Student: What is the target, and where is its site?

Tutor: It is an androgen-induced protein from Collembola, or possibly one domain of it. The site is a largely hydrophobic surface formed by helices.

Student: Here is the target sequence: MISILIHASGVACFGYALYYDLFHVHLPAHMASSAAFSAMQAFPGKWKYLTVWDIVLQLVYHSVGLANDLFGSSEVVAKRQSALQRFRDGLFASWAFPVGLFVSASFWGLYALDRALVFPKEMDAFYPAWLNQAVHTGPVTFLLLEALTVPKLRPGRTCTLTANLGFSLTYLAWITWVFSQNGVWAYPILEVLNNGQRGIFFGTCCLCIVGFYFLGEKLNQWRWGSEDSKAVSGKANGAKAKNVGKGKKKAKLT

And here is the starting minibinder, 65 residues long: MSESEAEERARRLRERDEKYDVITILTLTKFASGSASKEPGGNPMKFFGDIMELIEMVIEAIKAA

Structure prediction before any mutation:
């Protein structure tokens, strides 16, 4: 089943990436003592960075997806959805897809403009190339495959968009609170901006994440909103088709 | 909907789902291969370009069958 492949591979990818990042990626001693890199080690360490929050989010999402594949449901009718399936679909719509796409797009977009903005050449000494791919290319790859292959019943826009904005505001509050504690912004670009420019920068980032939320909505409508997707639900529910005889005469019902 | 219409619709849907399943396997394989590379970025534009090319090849192969 293709959904199990995606979800299990995502758990492996993001689980190993998180483990390796936390336990094996360290500044070399000569860099750690320099003023240029000491801010990187200041409280709360790697937890300042949205990429790290996204690794956890992707791991959680793919774990929830795998759990739903094994113990949940793959219904296309809201009344038949398990609570686990509803949680998966809400988490995808509100957080996993928008945030994951934003992290991937912003990293590679800025890398293409000027690598020094997001991944200075000095990082090659201690940050493995495969890990960089896993955390910056992995999210968009897994999430687009997920959107195209796993049908979802998105919760209402009011709920999911509120949760999406809640995530963005929580992260902004986090990095602002970190700054209040130790005088360090999470990103070098923020150090060279004044407060008005920081507000514009934060607002632009939040709008981008909202934009990716709506991209996820449009992609789901395009892929699964037609009569075609309603008729195919039986394929995705092979193991759960044991609820027999209940009006599946057309491909949609069967 | 007639039986003939339902059968044709079911065939069309299976073919579409098979395309995405094949695309998924190929994409994950390419991603895993690129993750083993020592290159820091493996140029994301090339990666997605290669995936689009593979998708076109698979679609053409399915149509030929």
């Amino acid at each position: 089943m293709i959904s199990i492949l995606i979800h299990a591979s995502g758990v492996a990818c993001f689980g190993y990436a998180l483990y390796y990042d936390l336990f094996h990626v360290h500044l070399p001693a000569h860099m750690a003592s320099s003023a240029a890199f000491s801010a990187m080690q200041a409280f709360p360490g790697k937890w300042k960075y949205l990429t790290v929050w996204d690794i956890v989010l992707q791991l959680v999402y793919h774990s929830v997806g795998l759990a739903n594949d094994l113990f949940g449901s793959s219904e296309v009718v809201a009344k038949r959805q398990s609570a686990l399936q509803r949680f998966r679909d809400g988490l995808f719509a509100s957080w996993a897809f928008p945030v994951g796409l934003f992290v991937s797009a912003s990293f590679w977009g800025l890398y293409a403009l000027d690598r020094a903005l997001v991944f200075p050449k000095e990082m090659d000494a201690f940050y493995p190339a495969w890990l960089n791919q896993a955390v910056h290319t992995g999210p968009v790859t897994f999430l687009l495959l997920e959107a195209l292959t796993v049908p979802k019943l998105r919760p209402g826009r009011t709920c999911t968009l509120t949760a999406n904005l809640g995530f963005s505001l929580t992260y902004l509050a986090w990095i602002t609170w970190v700054f209040s504690q130790n005088g360090v912004w999470a990103y070098p670009i923020l150090e060279v901006l004044n407060n008005g420019q920081r507000g514009i920068f934060f607002g632009t980032c939040c709008l981008c994440i909202v934009g990716f939320y709506f991209l996820g909505e449009k992609l789901n409508q395009w892929r699964w909103g037609s009569e075609d997707s309603k008729a195919v639900s039986g394929k995705a529910n092979g193991a759960k088709a044991k609820n027999v005889g209940k009006g599946k005469k057309k491909a949609k019902l069967t | 909907m007639s039986e003939s219409e339902a059968e044709e619709r079911a065939r069309r849907l299976r073919e579409r789902d098979e395309k995405y399943d094949v695309i998924t396997i190929l994409t994950l394989t390419k991603f895993a291969s690129g993750s083993a590379s020592k290159e820091p970025g493996g140029n994301p534009m090339k990666f997605f370009g290669d995936i689009m090319e593979l998708i076109e090849m698979v679609i053409e192969a399915i149509k030929a069958a």

Tutor: All the structures and binding effects we discuss are computed predictions, not laboratory measurements. Each round is compared with the incumbent, the best design so far.

Student: Briefly, what does the binder replacement T27->I do to binding?

Tutor: It is predicted to impair it. T27, in binder helix 1, rests against target L145, and with isoleucine no reliable pose emerges. The extra bulk may fit poorly.

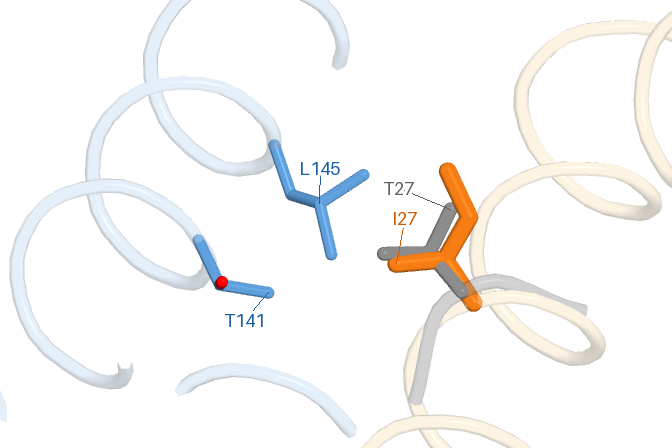
T27->I beside target T141 and L145, with the old side chain gray, the new one orange and target residues blue. Only one of the repeated predictions is pictured each time, with dashes for its possible hydrogen bonds; the description keeps to bonds found in a majority of the models.

Student: In what direction, if any, would F31->L move binding?

Tutor: Downward, in the prediction. Binder F31 lies against target C13, Q133, T137, G138 and F142. The leucine variant cannot be placed confidently, perhaps because it covers less of this broad patch.

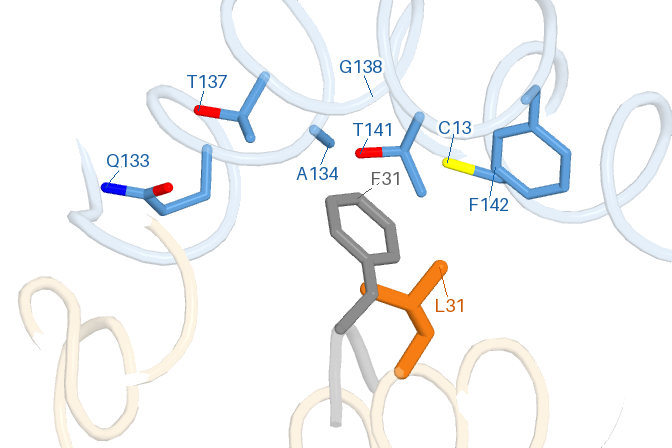
F31->L among target C13, Q133, T137, G138 and F142.

Student: True or false: D17->N would boost affinity.

Tutor: False; predicted affinity goes down. Binder D17 forms a salt bridge with target R223. Asparagine has a similar shape but no charge, which may be why the pose becomes uncertain.

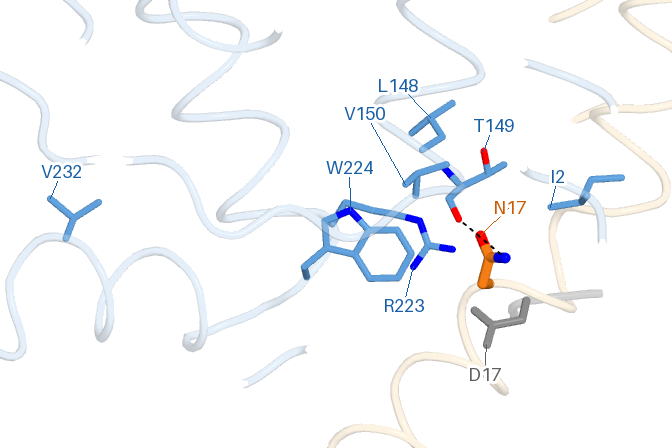
D17->N with target R223, W224 and V232.

Student: Say whether F31->V with E39->I raises binding.

Tutor: It doesn't; modelled binding falls sharply, with no dependable pose. Valine removes the ring lying against target C13 and F142, while binder E39, in helix 2, only grazes target A129. The earlier leucine result makes the lost ring a suspect, but the replacements aren't separated.

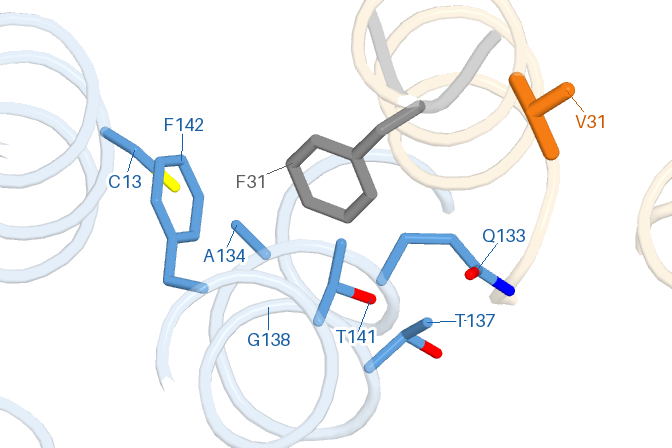
F31->V laid onto the incumbent's pose, with target C13, T137 and F142.

Student: How would L28->Y change engagement with the target?

Tutor: It weakens predicted engagement. Binder L28 nestles among target L5, F142 and L145, whereas the variant has no settled placement. Tyrosine's larger ring and polar hydroxyl probably suit this greasy spot poorly.

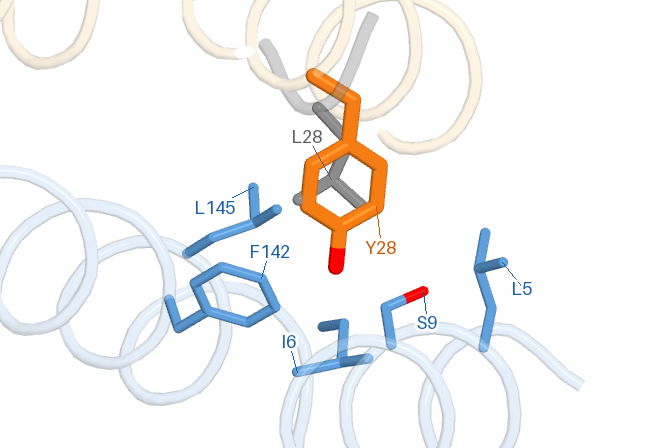
L28->Y near target L5, I6, F142 and L145.

Student: With P40->A, would you call the result a stronger or weaker binder?

Tutor: Much stronger, by prediction, and it becomes the incumbent. Binder P40, in helix 2, only brushes target Y111, D124 and A129. Alanine packs against A129 and makes a backbone hydrogen bond to target Q133. Removing proline's constraining ring may let this segment settle closer.

The whole pose shifts, too. Binder S35 meets target W130, Y20 hydrogen-bonds to target R223, and the P44 backbone bonds to Q133. In exchange, the binder loses the D17 salt bridge, Y20's contact with target L148 and T24's with target I6.

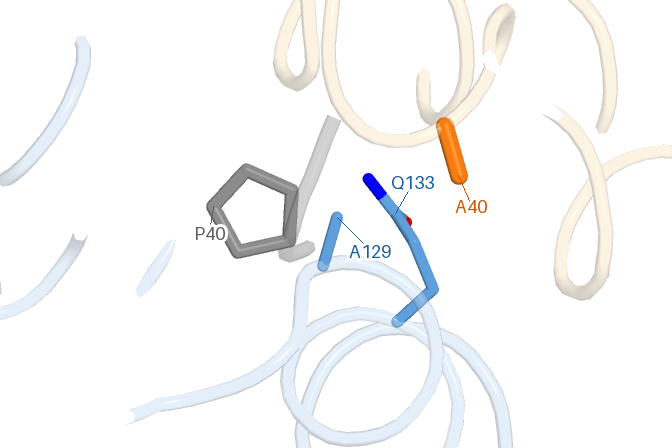
P40->A near target A129 and Q133, with the old binder laid onto the new pose.

Student: Briefly, what do D21->F and I51->E together do to binding?

Tutor: They greatly impair predicted binding, leaving no trustworthy pose. Binder D21, in helix 1, touches target I2, and I51, in helix 3, sits against target T137 and T141. The ring might crowd the first site, or glutamate might bury a charge at the second.

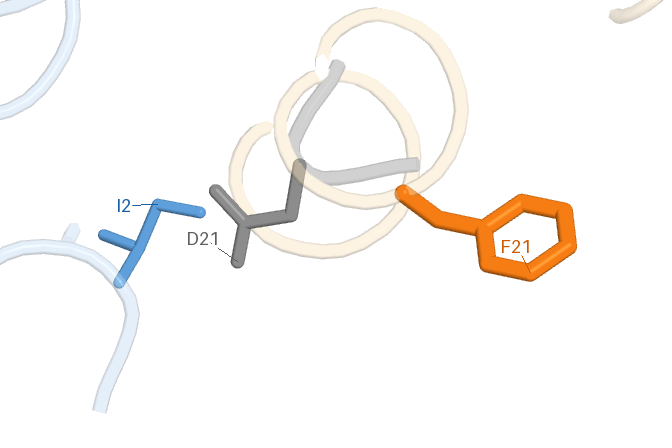
D21->F laid onto the incumbent's pose, beside target I2.

Student: Which way, if any, would T27->M move binding?

Tutor: Steeply downward, as computed. Binder T27 still contacts target L145, and the methionine variant has no clear placement. Both branched and flexible larger side chains fare worse, suggesting limited room or a role for threonine's hydroxyl.

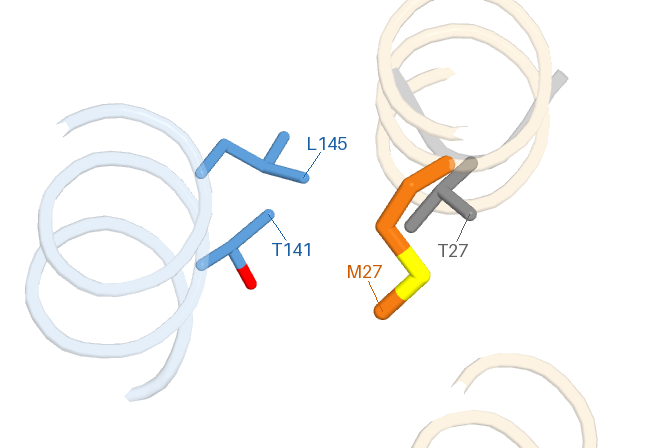
T27->M beside target T141 and L145.

Student: True or false: Y20->L would boost affinity.

Tutor: True, predicted affinity goes up, and the replacement is kept. Binder Y20, in helix 1, contacts target T149 and R223 and hydrogen-bonds to the latter; leucine hardly reaches R223. Binder T24 regains target I6, so the helix may seat better, but the contacts don't fully explain the gain.

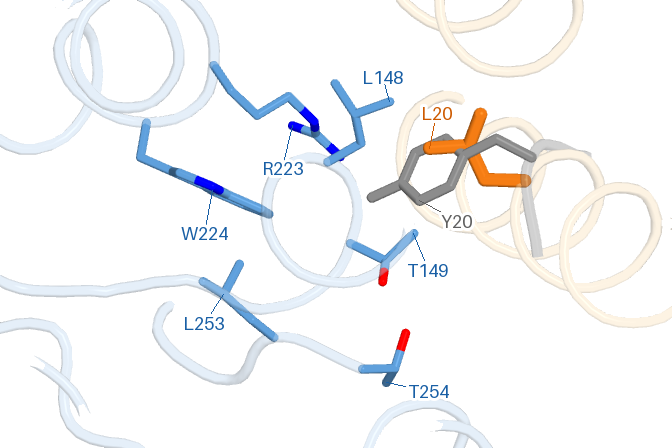
Y20->L near target L148, T149 and R223.

Student: Say whether P44->M with I51->T raises binding.

Tutor: It doesn't; it lowers predicted binding greatly. P44, in a binder loop, lies against target W108 and Y111. Methionine keeps W108 and the backbone bond to target Q133, but trades Y111 for target F119 and N132. Binder T51 still touches target T137 and T141.

Elsewhere, binder A40 loses its bond to Q133, I55 leaves target T141, and K63 leaves target W222. A looser loop or a less hydrophobic position 51 could be responsible.

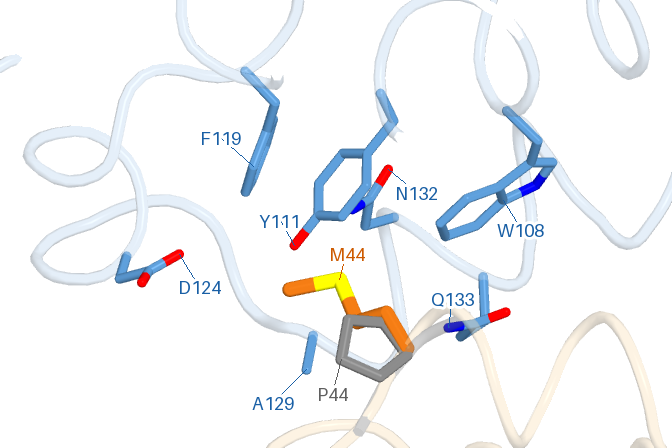
P44->M among target W108, Y111, F119, N132 and Q133.

Student: How would P44->A with I51->L change engagement?

Tutor: It weakens modelled engagement severely, and the pose is unresolved. Alanine lacks the rigid ring that meets target W108 and Y111, while leucine branches differently from the isoleucine against target T137 and T141. Either could matter.

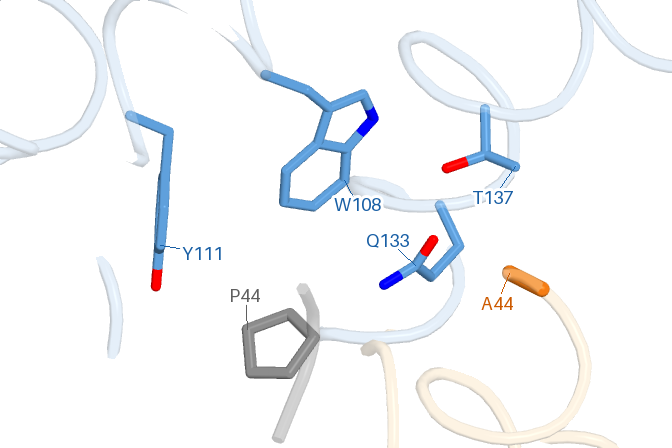
P44->A laid onto the incumbent's pose, with target W108, Y111 and Q133.

Student: Would F47->L with V58->A make a stronger or weaker binder?

Tutor: Stronger, according to the prediction, so both join the incumbent. These helix 3 side chains shrink: binder position 47 still contacts target Q133, while 58 goes from packing against target L148 to skimming it.

Binder F31 gains target A134 and T141, and F48 gains target V140. Binder F48 and I51 lose target T137, and I25 eases off target I2. Less bulk may allow repacking, but neither replacement can be credited alone.

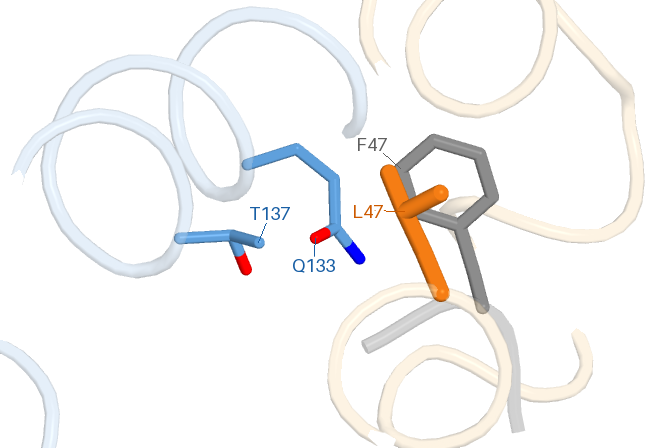
F47->L beside target Q133 and T137.

Student: Briefly, K38->D and binding?

Tutor: No appreciable predicted effect, so the incumbent stays. Neither side chain holds a steady target contact from binder helix 2, which probably explains why reversing the charge matters little.

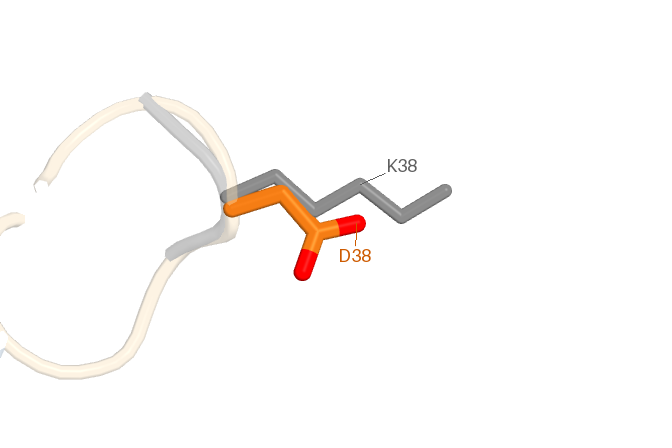
K38->D, with no target residue near enough to draw.

Student: In what direction, if any, would I25->R move binding?

Tutor: Predicted binding stays about level, and I25 remains. In binder helix 1, isoleucine lightly touches target I2 and L5. Arginine packs against both, presumably through its hydrocarbon stem, but binder D21 loses I2. The changes may cancel.

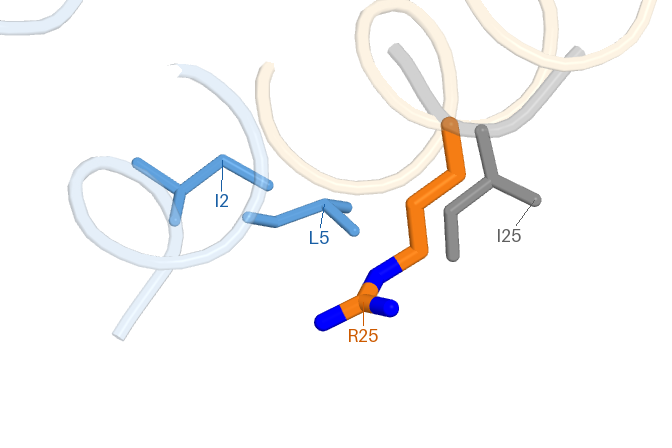
I25->R beside target I2 and L5.

Student: True or false: L47->V would boost affinity.

Tutor: False; expected affinity is about the same, so L47 stays. Both side chains contact target Q133. Binder S35 gains a contact with Q133 while A40 loses its bond there, and binder M52 and I55 lose target L144 and L145, respectively. Further trimming seems only to rearrange the fit.

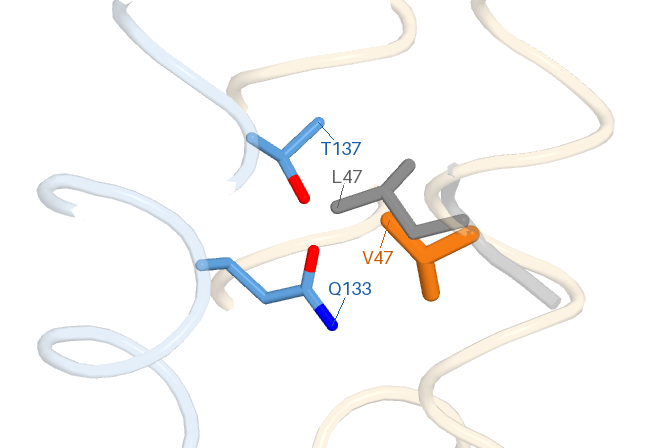
L47->V beside target Q133 and T137.

Student: Say whether P44->G raises binding.

Tutor: It doesn't; computed binding drops steeply, with no convincing pose. Glycine offers target W108 and Y111 no side chain, and its flexibility may unsettle the backbone bond to target Q133. This replacement isolates binder P44, suggesting that losing proline also contributes in the earlier paired rounds.

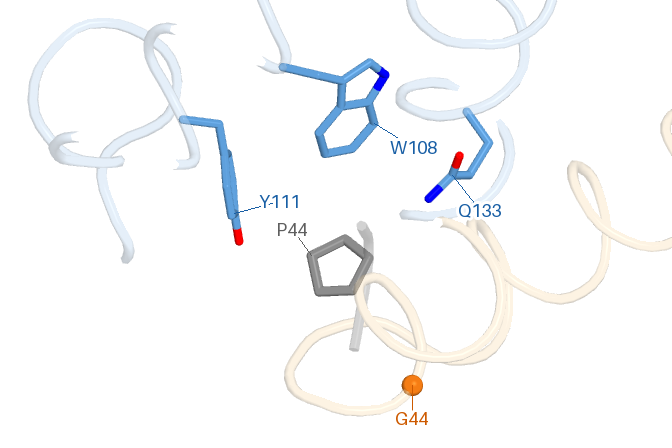
P44->G laid onto the incumbent's pose, with target W108, Y111 and Q133.

Student: Which design is best overall?

Tutor: The one carrying Y20->L, P40->A, F47->L and V58->A. It is predicted to bind far better than the start, with a confidently modelled interface. Its sequence is: MSESEAEERARRLRERDEKLDVITILTLTKFASGSASKEAGGNPMKLFGDIMELIEMAIEAIKAA

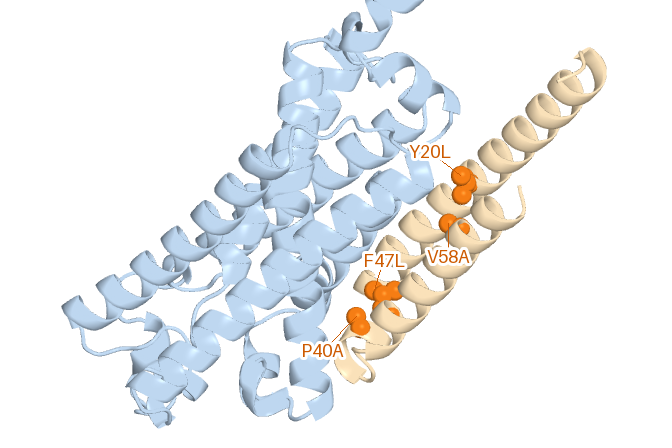
The whole final complex, with the target pale blue, the binder pale orange and side chains that differ from the start as orange spheres.

Student: So what does this target want from a binder?

Tutor: The predictions favor closely fitted, mostly hydrophobic packing. On binder helix 1, that means aromatic F31 in the patch around target C13, T137 and F142, aliphatic L28 against target L5, I6 and L145, and small T27 beside L145. Further along, they favor alanine at 40 and proline at 44, both bonding through the backbone to target Q133, with the proline against target W108 and Y111.

On binder helix 3, I51 meets target T141 and seems worth keeping, though it is only replaced in pairs. Binder M52, I55, I59 and I62 cover the target surface around L144, L148 and W222, but their preferences are untested. Less bulk is favored at binder position 20, and at 47 and 58 together, while 25 and 38 tolerate the replacements tried.

The predictions argue against shrinking binder F31, enlarging T27 or L28, and giving up P44. Neutralizing D17 is also disfavored, at least in the starting pose.